# A minibinder against 5-formyltetrahydrofolate cyclo-ligase

The starting design is a 64-residue minibinder that lays two helices against 5-formyltetrahydrofolate cyclo-ligase from Chryseomicrobium. All structures and outcomes here are computed predictions, untested by experiment.

Target: MKRQLRIDVLNQLQNLSKENHAEKSTLLHQHVWQYIKDKSVQSVAVTISSYPEVDTKRLIEWMWEAEKDVYVPKSDFSTRQMKFIKITSWNDVKPGFKGILEPIESSPESTTFDLVIVPGVVFSKDGYRIGFGGGFYDRFLEEYKGETLSLAFETQLRDAVPYESHDIPVKHLVLQDGIFDTSR

Starting binder: QNEDEIRESFRIFMTNAARFYLGFQAEMAGASGEEEEDLIREFIEEIELLLRRLLRHLERSLRQ

The predicted pose of the binder on its target:
Amino acid sequence: MKRQLRIDVLNQLQNLSKENHAEKSTLLHQHVWQYIKDKSVQSVAVTISSYPEVDTKRLIEWMWEAEKDVYVPKSDFSTRQMKFIKITSWNDVKPGFKGILEPIESSPESTTFDLVIVPGVVFSKDGYRIGFGGGFYDRFLEEYKGETLSLAFETQLRDAVPYESHDIPVKHLVLQDGIFDTSR
Amino acid sequence: QNEDEIRESFRIFMTNAARFYLGFQAEMAGASGEEEEDLIREFIEEIELLLRRLLRHLERSLRQ
């Protein structure tokens, strides 16, 4: 059952030491960075992580240092739609509901990106995901057909993830050992 | 120390609960009748599981 899987994985993630979590995140960032360079990625949509998720905050800082265009989502929970809003520094971000960070809406929006980094809690090797509920990214991916990847620690992998026929897998998984094409 | 571990365990619980609640809110916006009742029951079950995990973390921290 989806709920039991994501609770089990979140618990396993919480059991990682802060040091080990940071080291593992950095390994994944190095692989993502190589992908960004190899594919000449300029515009990236990415979520702002909360511990114990794989860290994305340092990756965002790397992208800013390299003058990449970084967009983060603001979700409308009544419509299940997301707006992706450009952020250029942490001053463009504010705490929202229960301290979950969100962008300030006065910045430019976009609907097209060279890369979308898709969040999740549980992943299968064929790219299906369990998130926090609401189906926001599956809805977004119905329209967006470009490049996608997700970052995952090994403890977030399962042999199978329950999914429905309309669920859309991510195209790449970034794991400790490298980037894995989910269609193979 | 143990106090720092306890605070962190609560912070993580609150963040996860907030995210589950927001997902639940989004699902409820499109629901009606019997569907609403099912979603509420599922959300309560999920929060119960999350709380049980928090209690296990706190028990380990207090024993140290």

Binder helix 1 runs past the target's Lys18, Tyr51 and Glu53 and meets its aromatic Phe77, Phe97, Phe132 and Phe136. Helix 2 lies along the target's N-terminal helix, from Arg3 to Gln14. Each candidate makes one swap in the parent sequence, meaning the best binder so far, and is compared with it.

## The face of helix 1

Q: Would alanine 18 to valine be considered an affinity-maturing swap?

A: No, it is predicted to erode affinity. Ala18 sits against the target's Phe97 and Lys98, and the valine candidate has no reliable pose. A branched side chain may crowd this spot or suit the helix less well.

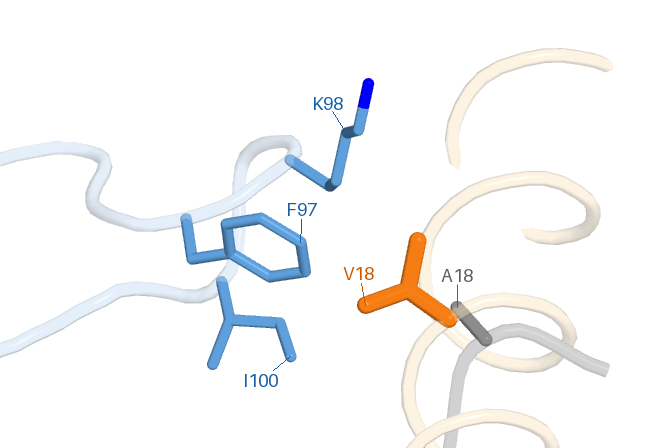
Alanine 18 (gray) to valine (orange), with target Phe97, Lys98 and Ile100 in blue. These views use one predicted model apiece and draw its polar contacts as dashes; a bond that most other predictions lack is treated as absent in the text.

Q: Would the arginine 11 to tryptophan candidate bind more weakly than the parent sequence, or more strongly?

A: More weakly, the prediction says. Arg11 lies near the target's Lys18, another positive charge. Tryptophan removes that pairing, but the candidate cannot be placed with confidence, so the contacts leave the loss unexplained.

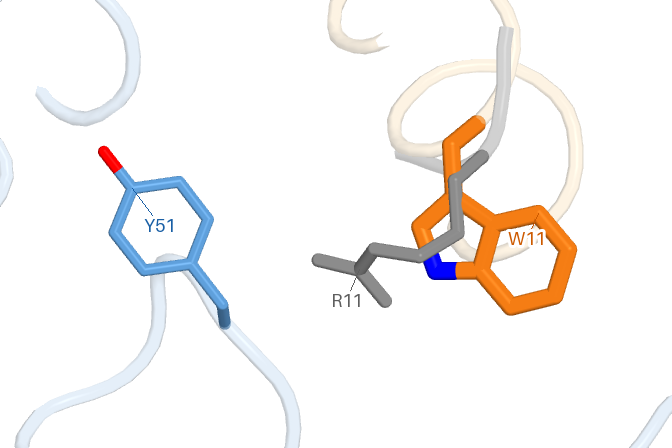
Arginine 11 to tryptophan, with target Tyr51.

Q: How would phenylalanine 20 to tyrosine change the interaction with the target?

A: It is predicted to weaken it greatly. Phe20 nestles among the target's Arg6, Ile7, Leu10 and Phe132, whereas tyrosine gives no dependable pose. This largely nonpolar site probably lacks room or a partner for the added hydroxyl.

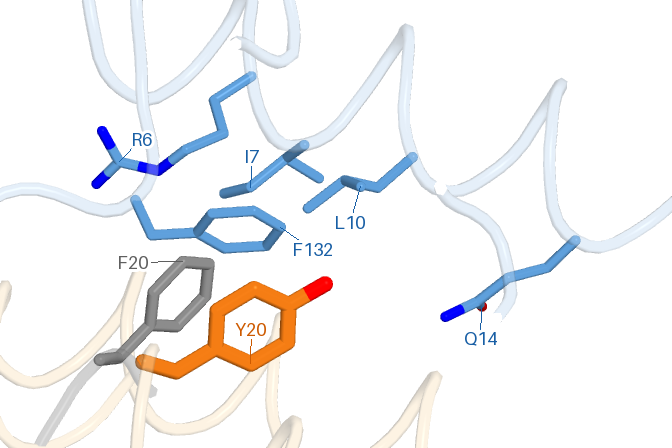
Phenylalanine 20 to tyrosine, with target Arg6, Ile7, Leu10 and Phe132.

Q: In short, what is the expected effect of glutamate 8 to methionine on binding?

A: It is expected to enhance binding, and this candidate becomes the parent sequence. Glu8 forms a salt bridge with the target's Lys18, while Met8 leans on the target's Tyr51. Binder Ile12 also gains contact with target Pro52, and binder Arg11 is no longer close to Lys18. A flexible nonpolar chain against an aromatic ring seems worth more here than the charge pair.

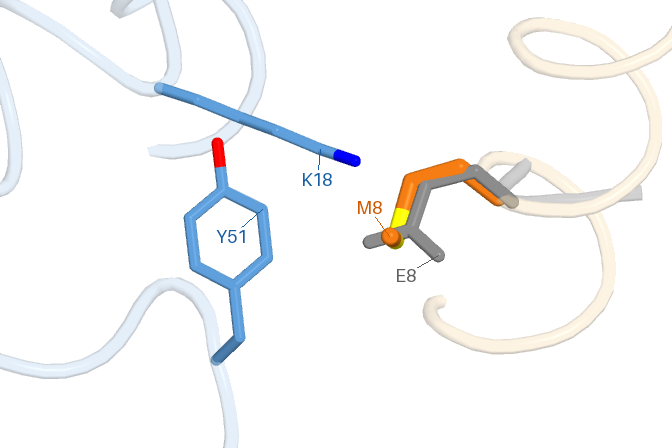
Glutamate 8 to methionine, with target Lys18 and Tyr51.

Q: Would leucine 22 to tryptophan count as an affinity-maturing swap?

A: No, predicted affinity falls sharply. Leu22 rests against the target's Phe77 and Phe97, and the candidate's placement is uncertain. Aromatic neighbours can suit tryptophan, but its double ring is probably too large for this space.

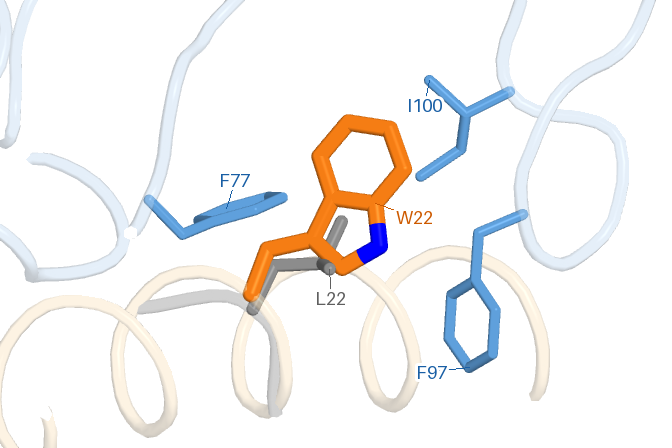
Leucine 22 to tryptophan, with target Phe77, Phe97 and Ile100.

Q: Would phenylalanine 20 to histidine make binding weaker or stronger?

A: Much weaker, by prediction. No trustworthy pose shows histidine taking over the contacts with target Arg6, Ile7, Leu10 and Phe132. Both a smaller and a larger polar ring fare badly, suggesting that the site prefers a wholly nonpolar one.

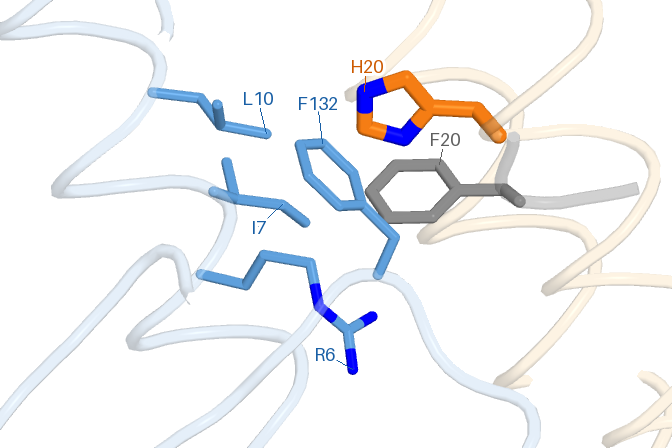
Phenylalanine 20 to histidine, with target Arg6, Ile7, Leu10 and Phe132.

Q: How would methionine 8 to serine change the interaction?

A: It is expected to weaken it, so Met8 stays. Serine gives up the contact with target Tyr51 and only grazes target Lys18. Methionine's advantage therefore seems to involve its own packing, beyond simply removing glutamate's charge.

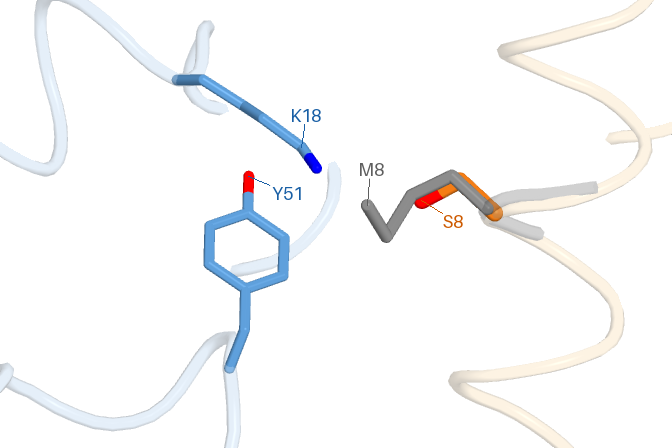
Methionine 8 to serine, with target Lys18 and Tyr51.

## Around the target's Ile7, Ser78 and Glu53

Q: Briefly, what should leucine 50 to isoleucine do to binding?

A: It is expected to diminish binding greatly. Leu50, on helix 2, meets the target's Ile7, and the candidate finds no convincing pose. The two side chains are the same size, so branching nearer the backbone may spoil the fit or the helix.

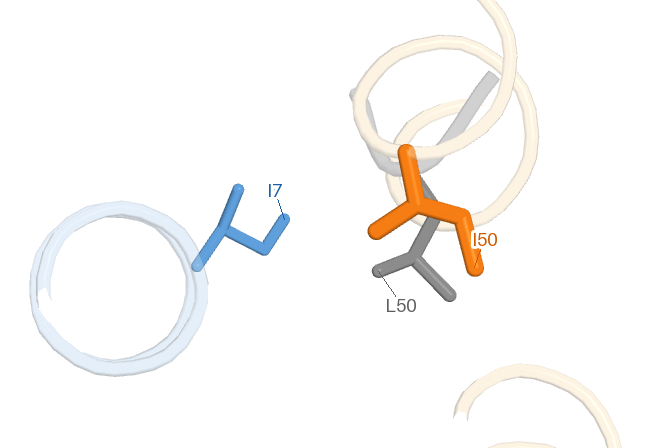
Leucine 50 to isoleucine, with target Ile7.

Q: Would alanine 29 to arginine mature affinity?

A: No, it severely erodes predicted affinity. Ala29, late in helix 1, lies against the target's Ser78. The candidate's own pose is unresolved, but a long charged chain may not fit where a methyl group sits.

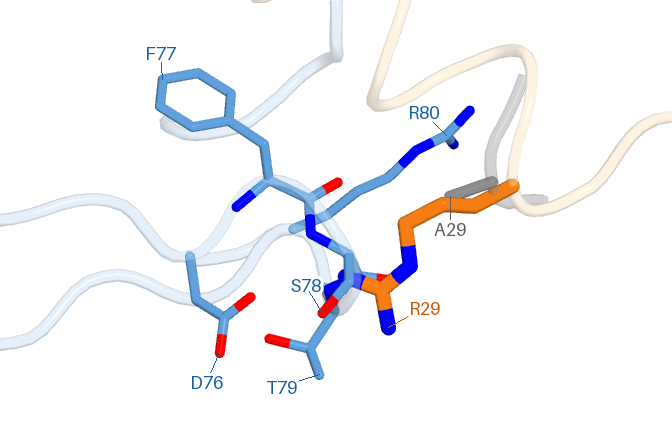
Alanine 29 to arginine, laid onto the parent sequence's pose, with target Asp76 through Arg80.

Q: Would the arginine 19 to lysine candidate bind more weakly or more strongly?

A: More strongly, as modelled, and the swap is carried forward. Like arginine, Lys19 hydrogen-bonds to the target's Ser50, forms a salt bridge with its Glu53 and touches its Phe132. It also reaches target Ile100, a contact arginine makes in the starting design but not in the parent sequence. The slimmer tip may fit better while keeping the charge.

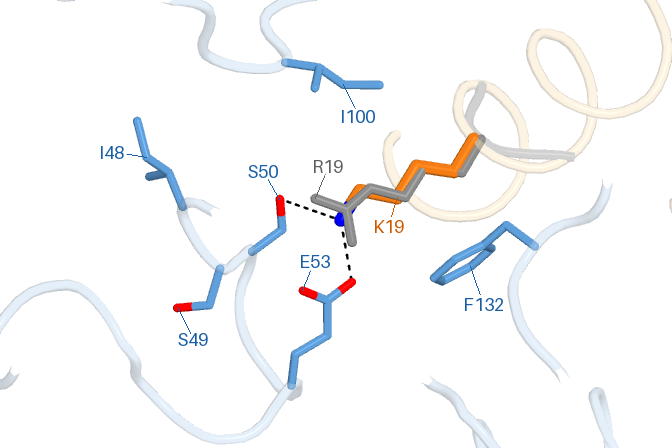
Arginine 19 to lysine, with target Ser50, Glu53, Ile100 and Phe132.

Q: How would arginine 53 to isoleucine change the binder's interaction with the target?

A: It is predicted to strengthen it, and Ile53 joins the parent sequence. The salt bridge to target Asp8 goes, but isoleucine keeps contact with target Ile7 and Asn11 and adds Leu10. Elsewhere, binder Asn16 meets target Phe132, and binder Glu45 and Leu49 settle against target Arg3. Closer nonpolar packing plausibly outweighs the lost bridge.

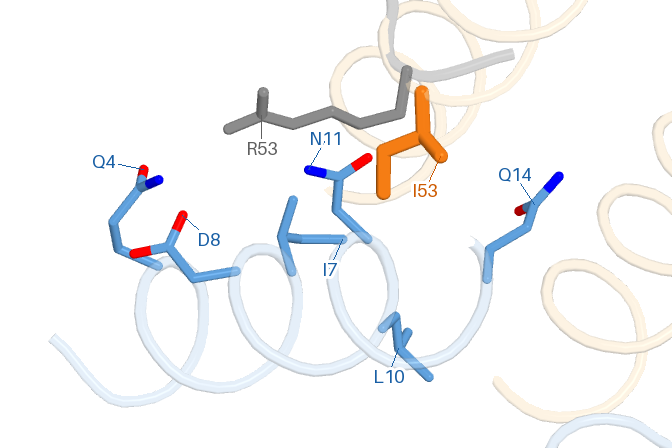
Arginine 53 to isoleucine, with target Ile7, Asp8, Leu10 and Asn11.

Q: What is the expected effect of lysine 19 to valine?

A: It is expected to diminish binding sharply. No credible pose emerges, and valine is short and uncharged, unable to replace lysine's bonds to target Ser50 and Glu53. Alongside arginine and lysine, this suggests a need for both reach and positive charge.

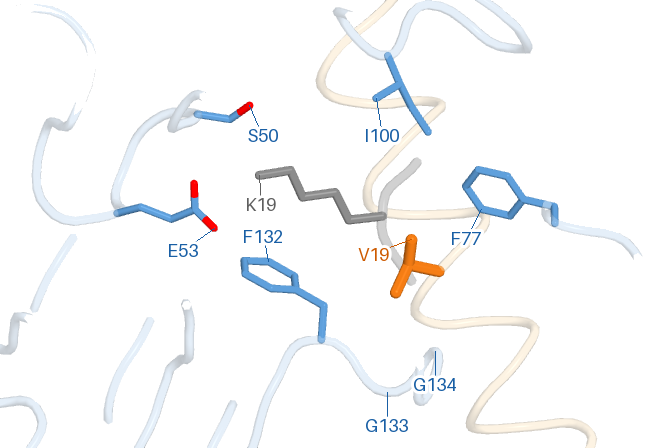
Lysine 19 to valine, with target Ser50, Glu53, Ile100 and Phe132.

## The target's Arg3 and the interface margins

Q: Would glutamate 46 to threonine be an affinity-maturing swap?

A: Yes, it is predicted to mature affinity, and it is kept. Glu46 lies against target Arg3 and pairs with target Arg6, whereas Thr46 only brushes the target's Arg3 and Ile7. Meanwhile, binder Glu42 recovers the packing and salt bridge with Arg3 seen in the starting design. The benefit may be indirect, since threonine's own contacts do not explain it.

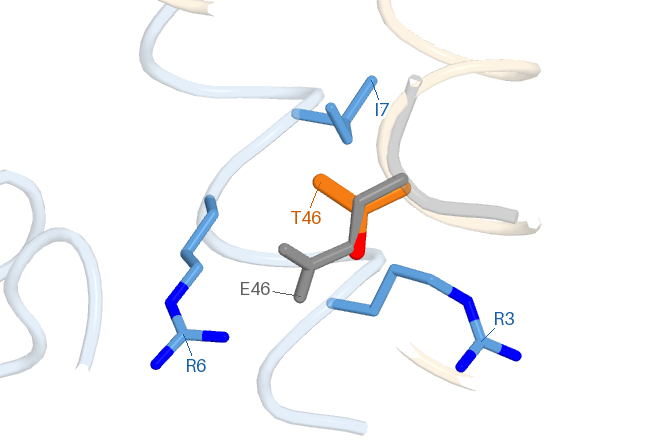
Glutamate 46 to threonine, with target Arg3, Arg6 and Ile7.

Q: Would serine 9 to tyrosine leave binding weaker or stronger?

A: Far weaker, according to the prediction. Both side chains merely skim the target's Gln14. However, binder Lys19 loses target Ile100, and binder Glu42 loses its packing and salt bridge with target Arg3. The bulky ring may shift how the whole binder sits.

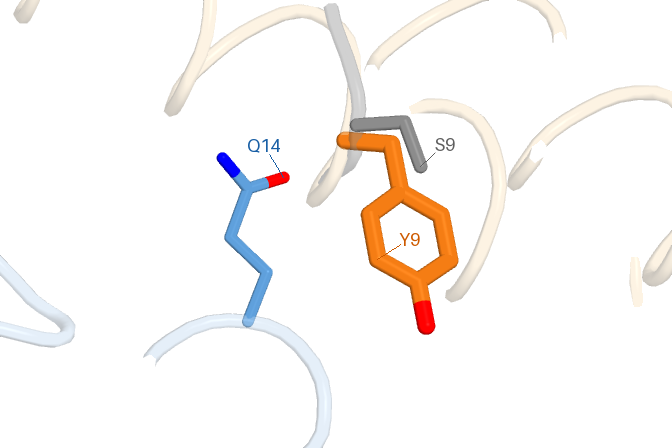
Serine 9 to tyrosine, with target Gln14.

Q: How would isoleucine 40 to valine change the interaction?

A: It likely wouldn't, as predicted binding is about equal, and the parent sequence keeps Ile40. Neither side chain has a lasting contact with the target. Binder His57 loses its hydrogen bond to target Asn11, apparently at little cost.

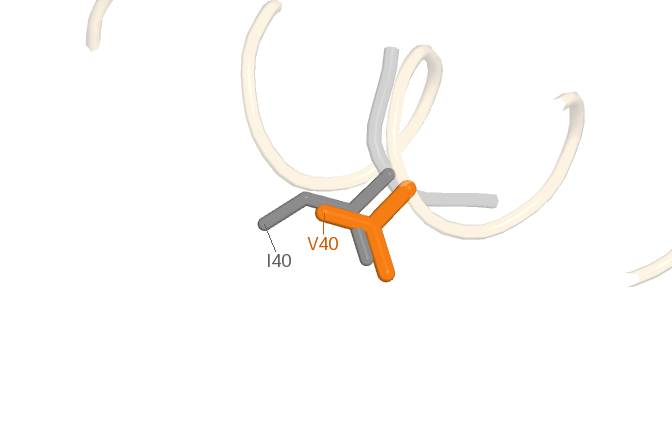
Isoleucine 40 to valine, with no target residue close enough to draw.

## The whole interface

The best design carries glutamate 8 to methionine, arginine 19 to lysine, glutamate 46 to threonine and arginine 53 to isoleucine. It is predicted to bind far better than the start, and its interface is modelled with confidence.

Final binder: QNEDEIRMSFRIFMTNAAKFYLGFQAEMAGASGEEEEDLIREFIETIELLLRILLRHLERSLRQ

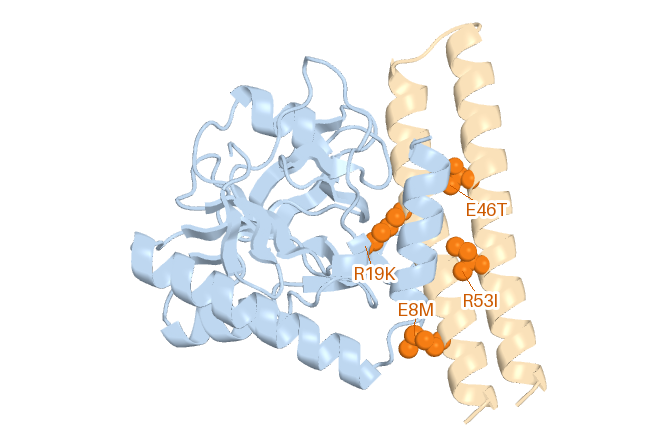
The final complex, with the target pale blue, the binder pale orange and the side chains that differ from the start as orange spheres.

On binder helix 1, the predictions favor closely fitted nonpolar side chains: methionine at 8 against target Tyr51, a small alanine at 18 and leucine at 22 against target Phe97, and phenylalanine at 20 by target Leu10 and Phe132. Position 19 favors a long positive chain, best of those tried as lysine, to reach target Ser50 and Glu53. Binder Ala26 and Glu27 add backbone hydrogen bonds to target Arg80, though no swap tests them.

On helix 2, the predictions favor Leu50 and Ile53 against target Ile7, and threonine over glutamate at 46, with Glu42 and Glu45 pairing with target Arg3. They disfavor polar rings at binder position 20, serine at 8, tryptophan at 11, much larger side chains at 9, 22 and 29, and branching next to the backbone at 18, 19 and 50. They also suggest that a salt bridge is not always worth keeping, since the favored swaps at 8, 46 and 53 each give one up while contacts grow elsewhere.